# An antibody Fv against a DUF6916 domain

The starting design was an antibody Fv set against a DUF6916 domain-containing protein from Undibacterium.

Target: MNLSAELFQDHLQTSFFIPVQPEEKLELTLNAIQIRPEDQSPYHQFSLFFLCSDELQLQQGSYLLQHSNLPDMQLFLVPVANSGQTYTYQASFTIEKSQLG

Starting design: VH: QVQLQQPGTDLVKPGASVKLSCKASGYSFTYLDMHWVKQRPGQGLEWIGNIDPEDDSVNQNEKFKNKATLTVDKSSSTAYMHLSSLTSEDSAVYYCAILVIGEDYWGQGTTLTVSS VL: DIVMTQSQKFMSTSVGDRVSVTCKASQNIGNLLAWYQQKPGQSPKALIYSASKRYSGVPDRFTGSGSGTDFTLTISDVQSEDLTEYFCEQFNEYPITFGGGTKLEIK

Folding the sequences together gives this model.
């Protein structure tokens, strides 16, 4: 599967899940996408921002994310905001355009 | 909650320079590009450029390359736009903005008046 | 630079009507288009992203459509608060560019 900002645009405001136990999952909502427009670079660059309203704060690291309409994916998440009991996590992508096919 | 605070007005003389500020709060300042947008009275919006606070890289509309200089101060979470050699054509409202798909944040705008 | 053209600067309408605001891009931008509303003295407010998707909290009467070069914002059942200005914006490539705006006025 080719990862691109276009893939995620159709899934804004939908839930992604990180398995934390065999029957439990941490729920993240895809809240926003920052796209770097075409700049003659060979790279497609974008960031995803996920909201999580759980008391657990994820450490920076790689996590398995699951979605009902997308294949499982490993994303590197960085905590970038905290507003009360809501945390925001960023996943950033730099993908060589030639590899998008 | 994300907030972008801008001074409401600034009055300057032709030929002078001004440094407009935009103080960000409610998020980690270095992870979102800061955009600047100009709106002259009764006219549309013009994108001036953006700056990545993480590495200070700038993408700028060529139209403004010799007019506007974008900088950030990470320690104060403040973005700045320096406007030089001011003329009456620079009289406008200037917005700072976070422009992301799914969630936009705009400052209230600074009204700049260039008058003798 | 990609030129975004809103050919109608002013449109007259009445409360309860259906109105369509158009925006044309000078080259193919796929669906990388947003629609904004701006009331006098206020900052722009985003209505539509990715050409057709509503931001949270935006009423169902606002509908975006189109792709490529031709885009439409349709307001069904126009309300008095909708009688203001609308801009399109492309972010397919730098520089980011806006349409010139379309102001809806009471007929």
């Amino acid at each position: 599967m080719n990862l691109s900002a276009e893939l995620f645009q159709d899934h804004l405001q939908t839930s992604f899940f990180i398995p934390v136990q065999p029957e439990e999952k941490l729920e993240l909502t895809l809240n926003a996408i920052q796209i770097r427009p075409e700049d003659q670079s060979p790279y497609h660059q974008f960031s995803l921002f996920f909201l999580c309203s759980d008391e657990l704060q994820l450490q920076q690291g790689s996590y398995l994310l699951q979605h009902s309409n997308l294949p499982d994916m490993q994303l590197f998440l960085v905590p970038v905001a905290n507003s009360g009991q809501t945390y925001t996590y960023q996943a950033s992508f730099t993908i060589e355009k030639s590899q998008l096919g | 909650q994300v907030q972008l605070q801008q001074p409401g007005t600034d009055l300057v003389k032709p030929g002078a320079s001004v440094k407009l500020s935009c103080k960000a709060s409610g998020y980690s300042f270095t992870y979102l590009d800061m955009h600047w947008v100009k709106q002259r009275p009764g006219q549309g919006l013009e994108w001036i450029g953006n700056i990545d606070p993480e590495d200070d890289s700038v993408n700028q509309n060529e139209k403004f390359k010799n007019k506007a200089t974008l900088t950030v101060d990470k320690s104060s979470s403040t973005a700045y736009m320096h406007l030089s050699s001011l003329t009456s054509e620079d009289s406008a409202v200037y917005y700072c903005a976070i422009l992301v798909i799914g969630e936009d944040y705009w400052g209230q705008g600074t009204t700049l008046t260039v008058s003798s | 630079d990609i030129v975004m053209t809103q050919s109608q600067k002013f449109m007259s309408t009445s409360v309860g009507d259906r109105v369509s605001v158009t925006c044309k891009a000078s080259q193919n931008i796929g669906n990388l288009l947003a629609w904004y509303q701006q009331k006098p003295g206020q900052s722009p407010k985003a209505l539509i992203y990715s050409a057709s998707k509503r931001y949270s909290g935006v009423p169902d009467r606002f509908t975006g459509s189109g792709s490529g070069t031709d885009f439409t914002l349709t307001i069904s059942d126009v309300q008095s608060e909708d009688l203001t200005e609308y801009f399109c914006e492309q972010f397919n490539e730098y520089p980011i560019t806006f349409g010139g705006g379309t102001k809806l006025e009471i007929k």

Binder residues carry H: (heavy chain) or L: (light chain), and target residues have no prefix. Numbering is sequential along each chain. All structures and changes in binding were predicted by computation, and none was checked by measurement.

The Fv lay across the target segment from Asn31 to Glu38. CDR-H3 held the centre, where H:Ile101 made a backbone hydrogen bond with strand residue Ile33 and rested against Gln9 and Ile35. H:Asp33 and H:Asp52 formed salt bridges with Arg36, while CDR-H1 covered Phe49, Val80 and Gln90. In the light chain, L:Ser50 hydrogen-bonded to Gln9, L:Lys53 paired with Asp10, and CDR-L3 met the loop at Pro37 and Glu38.

Each step altered the working design, the best so far, and was compared with it. Substitutions were carried forward only where stated.

## Step 1

H:Gly26Asp/H:Asp33His/H:Val100Ile gave a much poorer predicted binder, which could not be placed reliably on the target. Before, H:Gly26 had grazed Ala81, H:Val100 had rested on Gln34, and H:Asp33 had engaged both Gln34 and Arg36. Histidine lacks the negative charge that complements arginine, a plausible cause, although the substitutions were not tested separately.

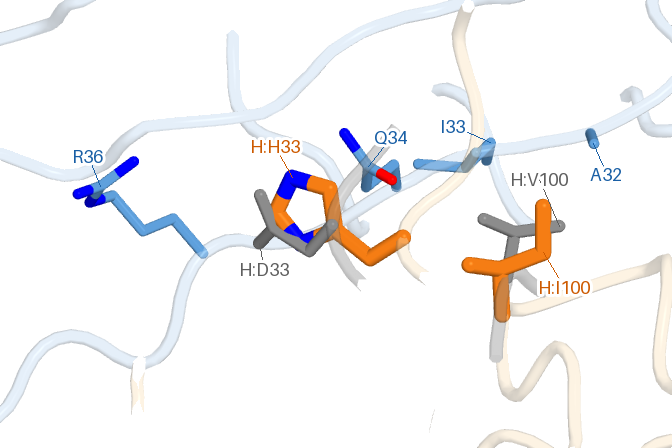
H:Asp33His and H:Val100Ile near Gln34 and Arg36, with old side chains gray, new ones orange and target residues blue. Throughout, dashed lines are the polar contacts of just the one model drawn; some don't hold up in repeat predictions, and the text doesn't count them.

## Step 2

With H:Asp52Asn/H:Ile101Thr/L:Tyr94Met, predicted affinity was far lower, and no dependable pose emerged. The changes neutralized a partner of Arg36, put a smaller, polar side chain beside Ile33 and Ile35, and removed the ring that had lain against Pro37. Any of these could have contributed.

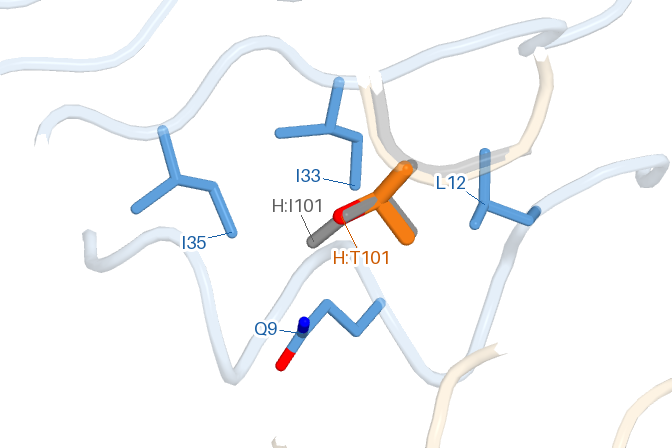
H:Ile101Thr beside Gln9, Leu12, Ile33 and Ile35.

## Step 3

L:Asn31Thr left predicted affinity about the same. This CDR-L1 asparagine had only brushed Gln9, and threonine made no consistent contact, so little seemed to be at stake.

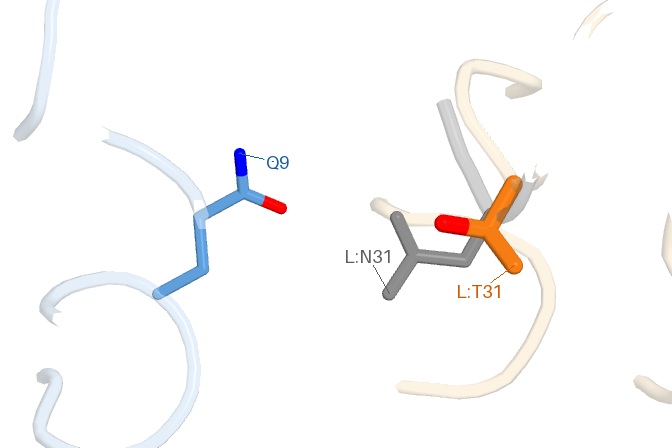
L:Asn31Thr near Gln9.

## Step 4

H:Tyr27Ile/H:Ile101Val/L:Ser50Gln produced a comparable predicted binder in a shifted pose. Valine kept the central contacts and the backbone bond to Ile33. L:Gln50 lost serine's hydrogen bond to Gln9, and H:Ile27 lost tyrosine's faint contact with Val80 and Ala81. CDR-H1 gained contacts with Phe49, Thr88 and Gln34 while giving up others, so gains and losses may have cancelled.

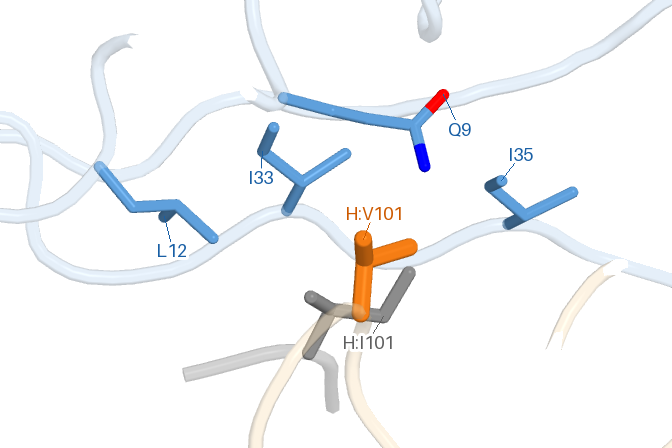
H:Ile101Val with Gln9, Leu12, Ile33 and Ile35.

## Step 5

H:Gly102Ile lowered predicted affinity. The CDR-H3 glycine had lightly touched Leu12 and Asn31. Isoleucine reached Gln13 and Ala32, but neighbouring H:Glu103 lost its hydrogen bond to Asn31. The loop may have needed glycine's small size or backbone freedom more than extra contact.

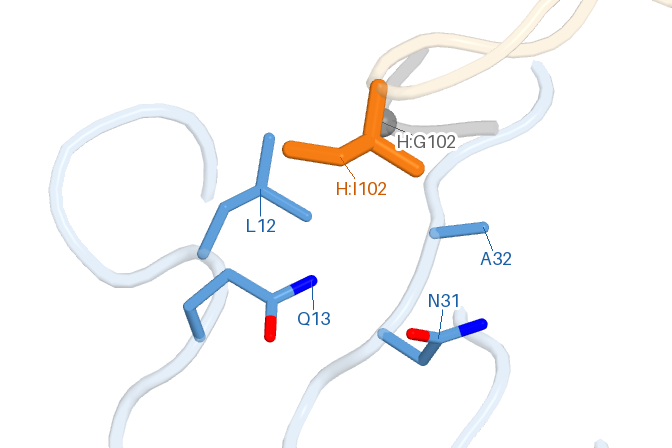
H:Gly102Ile among Leu12, Gln13, Asn31 and Ala32.

## Step 6

H:Tyr31Ile made no appreciable difference to predicted affinity. Tyrosine had covered Val80 and Gln90, whereas isoleucine covered Val80 and Phe49. An aliphatic side chain apparently served this largely hydrophobic patch as well as a ring.

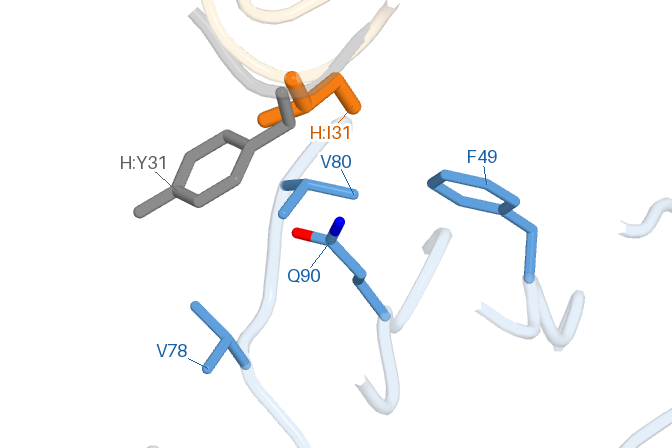
H:Tyr31Ile facing Phe49, Val78, Val80 and Gln90.

## Step 7

After L:Asn92Ile, predicted affinity was essentially unchanged. This CDR-L3 position bonded to Glu38 through the backbone, which isoleucine could do equally well. The loss of distant CDR-H1 contacts with Val80 and Gln90 carried no evident cost.

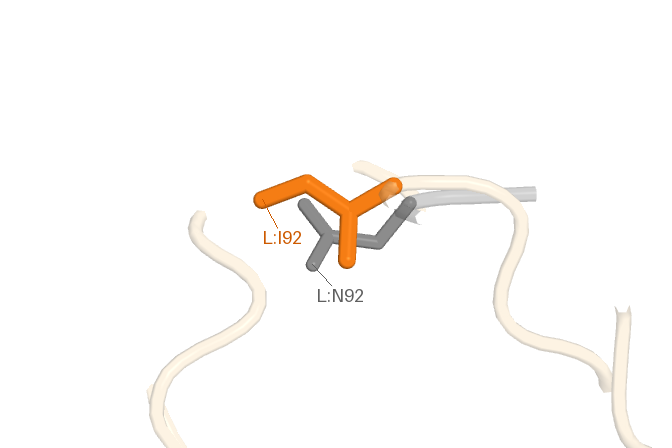
L:Asn92Ile, with no target residue close enough to be drawn.

## Step 8

H:Gly102Leu/L:Lys53Glu/L:Phe91Gln was a far poorer predicted binder, with no trustworthy pose. Glutamate put a like charge where lysine had paired with Asp10, leucine again added bulk at the CDR-H3 glycine, and glutamine replaced a ring at the edge of Ile35 and Pro37. Repulsion and crowding were both plausible, but could not be separated.

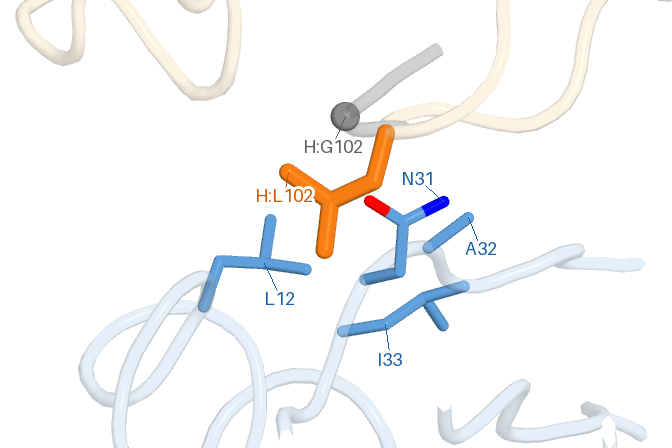
H:Gly102Leu, laid onto the earlier design's pose, near Leu12, Asn31, Ala32 and Ile33.

## Step 9

H:Tyr27Phe raised predicted affinity and entered the working design. Tyrosine had only skimmed Val80 and Ala81, and phenylalanine made no steady target contact. Nearby, H:Tyr31 traded Gln90 for Phe49, and H:Ser28 stopped resting on Val80. Removing the hydroxyl may have changed how CDR-H1 settled, but the contacts did not explain the gain.

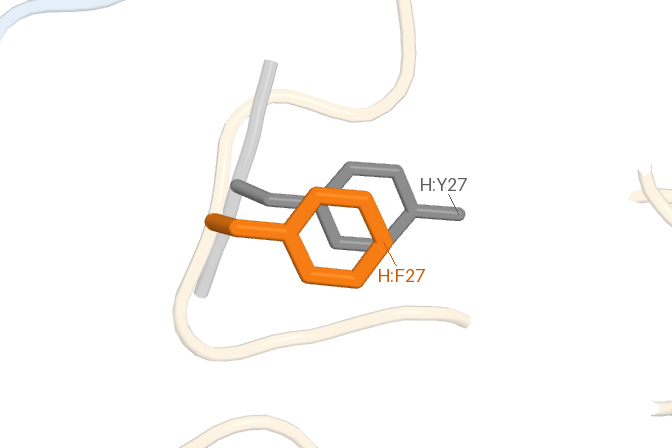
H:Tyr27Phe, with the old binder laid onto the new pose and no target residue close enough to be drawn.

## Step 10

For H:Val100Tyr/L:Lys53Arg/L:Asn92Glu, predicted affinity was much lower, and the binding geometry was uncertain. Arginine preserved the charge facing Asp10. However, tyrosine was far larger than the valine against Gln34, and the new glutamate brought negative charge near Glu38. Either might have disrupted the fit.

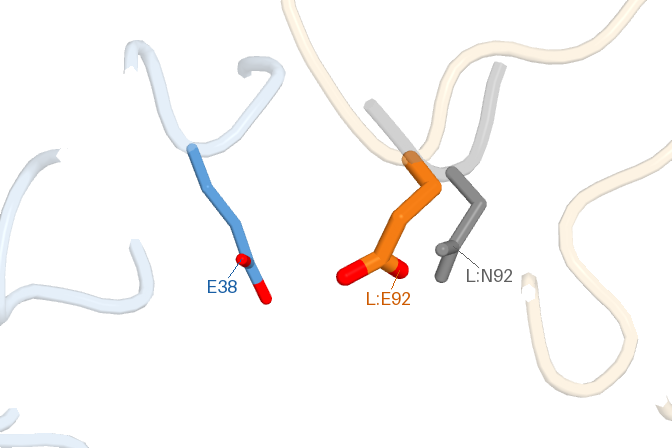
L:Asn92Glu next to Glu38.

## Step 11

H:Ile101Leu made a better predicted binder and was carried forward. Leucine kept the backbone bond to Ile33 and the contacts with Gln9, Ile33 and Ile35, though not the one isoleucine had by then made with Leu12. H:Val100 gained Ala32, while H:Glu103 lost that contact and its bond to Asn31. Since the isomers are similar in size and hydrophobicity, the benefit probably came from shape.

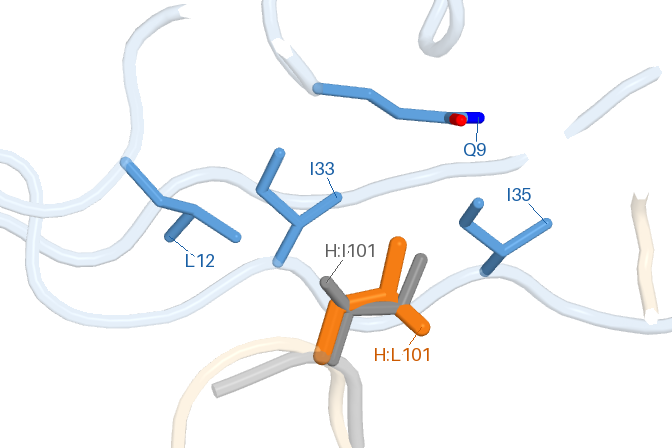
H:Ile101Leu amid Gln9, Leu12, Ile33 and Ile35.

## Step 12

H:Phe27Trp/L:Ser50Asp/L:Tyr94Trp sharply lowered predicted affinity. H:Trp27 made new contacts with Phe49 and Thr88, and L:Asp50 still hydrogen-bonded to Gln9. L:Trp94 stayed against Pro37 and Asp39 but lost the backbone bond that tyrosine had formed with Glu38, and a bond from L:Asn31 to Gln9 also disappeared. These losses, or an added negative charge near Asp10, may have outweighed the extra packing.

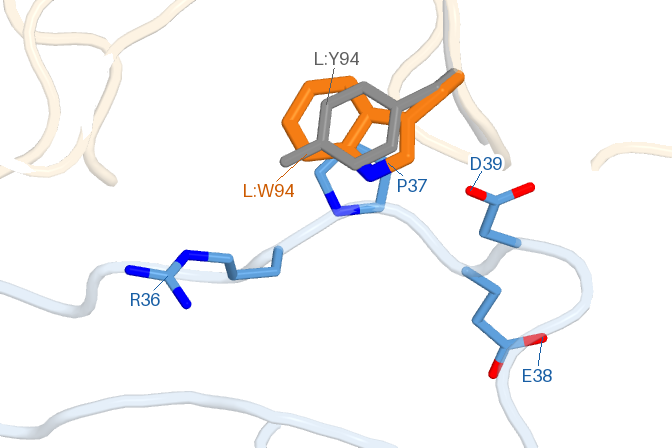
L:Tyr94Trp along Arg36, Pro37, Glu38 and Asp39.

## Step 13

H:Tyr31Val was neither a better nor a poorer predicted binder. Valine kept Val80 and exchanged Phe49 for Gln90. H:Phe27 now reached Phe49 and Thr88, and H:Ser28 hydrogen-bonded to the Val80 backbone, so neighbours appeared to compensate for the missing ring.

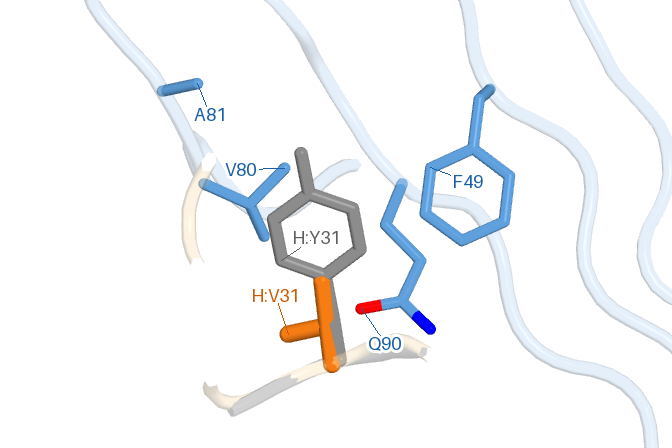
H:Tyr31Val with Phe49, Val80, Ala81 and Gln90.

## Step 14

Predicted affinity was lower with H:Leu101Ser/L:Leu32Lys/L:Tyr94Trp. Serine kept the backbone bond to Ile33 and added a hydrogen bond to Gln9, but no longer reached Ile35. L:Lys32 remained peripheral, like the leucine before it. L:Trp94 bonded to Asp39 instead of Glu38, and acidic L:Glu93 came close to Asp39. Weaker central packing and charge repulsion were both possible causes.

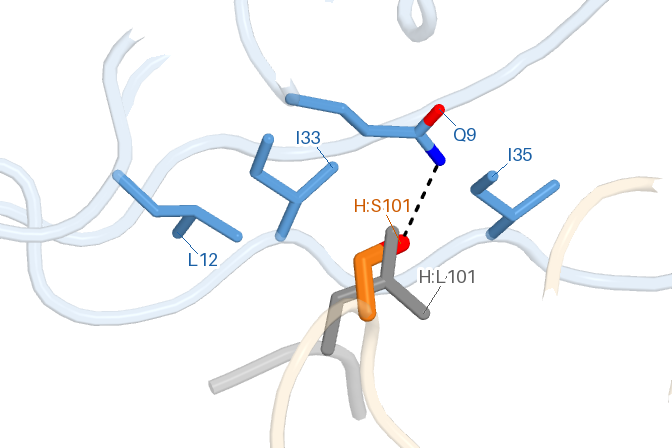
H:Leu101Ser facing Gln9, Leu12, Ile33 and Ile35.

## Step 15

H:Tyr31Asp/L:Lys53Leu/L:Tyr94Leu yielded a much poorer predicted binder. L:Leu94 preserved tyrosine's contacts, but L:Leu53 exchanged the Asp10 salt bridge for contact with Gln9, and L:Phe91 drew away from Ile35. H:Asp31 still lay against Phe49 and Val80, which offered its charge no partner. The missing salt bridge and poorly placed carboxylate were the likeliest liabilities.

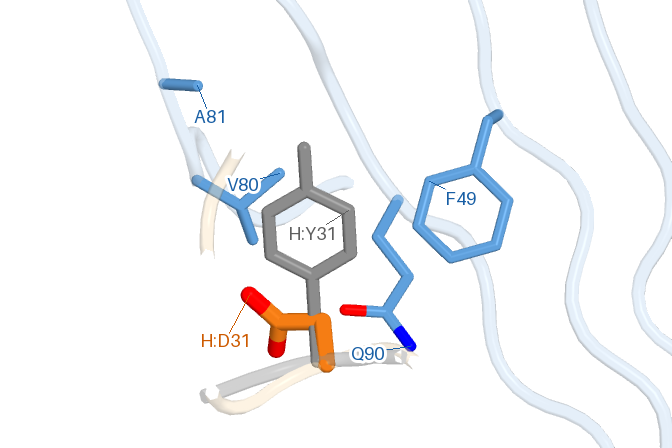
H:Tyr31Asp by Phe49, Val80, Ala81 and Gln90.

## Step 16

L:Ser50Leu alone made predicted affinity far lower. Leucine touched Gln9 but could not replace serine's hydrogen bond. L:Asn31 also lost its bond to Gln9, and L:Tyr94 its contact with Asp39. Because glutamine had been tolerated in step 4 without serine's bond, the problem may have been pressing a nonpolar group against the Gln9 amide.

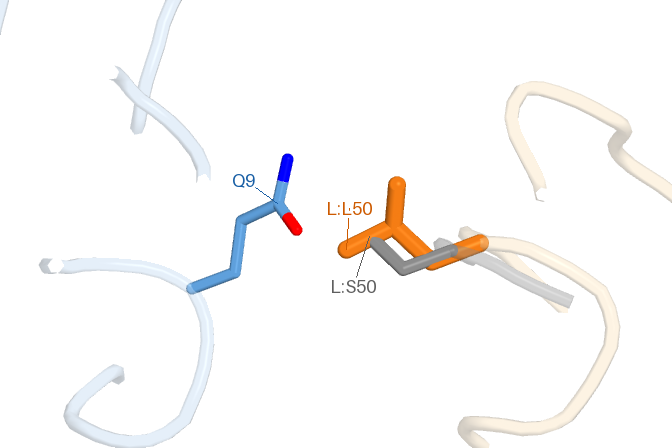
L:Ser50Leu against Gln9.

## Step 17

H:Tyr31Val/H:Val100Leu/L:Phe91Tyr gave higher predicted affinity and became the working design. H:Leu100 added Ile33 to valine's contacts with Ala32 and Gln34, while L:Tyr91 stayed against Ile35. H:Val31 again traded Phe49 for Gln90, and H:Ser28 regained its backbone bond to Val80. The light chain gave up hydrogen bonds to Gln9 and Glu38 from L:Asn31 and L:Tyr94. H:Tyr31Val had been neutral alone, so the gain probably involved the other substitutions, though neither was isolated.

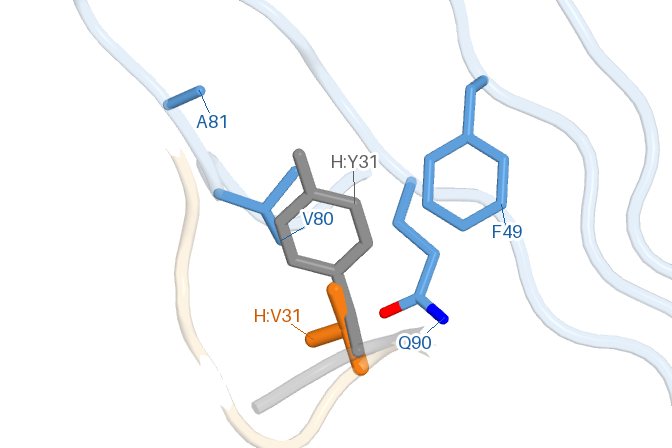
H:Tyr31Val near Phe49, Val80, Ala81 and Gln90.

## The resulting design

The best design carried H:Tyr27Phe/H:Tyr31Val/H:Val100Leu/H:Ile101Leu/L:Phe91Tyr. It was a far better predicted binder than the starting Fv, with a confidently modelled interface.

Final design: VH: QVQLQQPGTDLVKPGASVKLSCKASGFSFTVLDMHWVKQRPGQGLEWIGNIDPEDDSVNQNEKFKNKATLTVDKSSSTAYMHLSSLTSEDSAVYYCAILLLGEDYWGQGTTLTVSS VL: DIVMTQSQKFMSTSVGDRVSVTCKASQNIGNLLAWYQQKPGQSPKALIYSASKRYSGVPDRFTGSGSGTDFTLTISDVQSEDLTEYFCEQYNEYPITFGGGTKLEIK

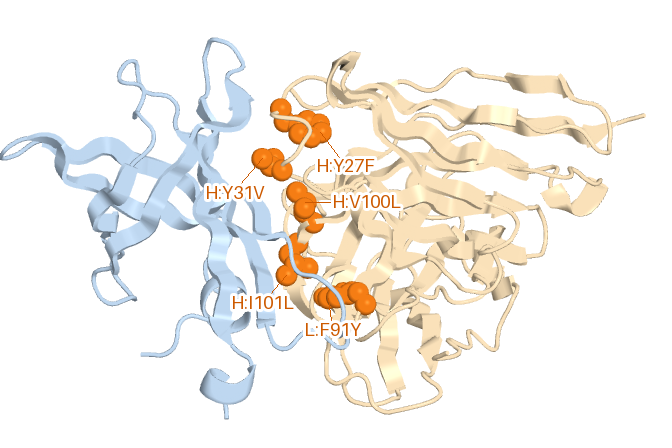
The whole final complex, with the target pale blue, the binder pale orange and side chains that differ from the start as orange spheres.

## What the target wants from a binder

The predictions favored aliphatic packing along Ala32 to Ile35, anchored by a backbone bond to Ile33. Leucine was preferred at H:101, and the best design also had leucine at H:100 and kept glycine at H:102. Phe49 and Val80 suited hydrophobic residues at H:31 and H:32, with phenylalanine favored over tyrosine at H:27. Aromatic side chains at L:91 and L:94 covered Ile35 and Pro37.

Around this core, the favored designs kept aspartates at H:33 and H:52 for Arg36, lysine at L:53 for Asp10, and a small polar serine at L:50 for Gln9. The clearest things to avoid were leucine at L:50 and bulk at H:102. Broken salt bridges, polar residues at H:101, and acids beside hydrophobic or acidic target surfaces also accompanied lower predicted affinity, though only in combination with other substitutions.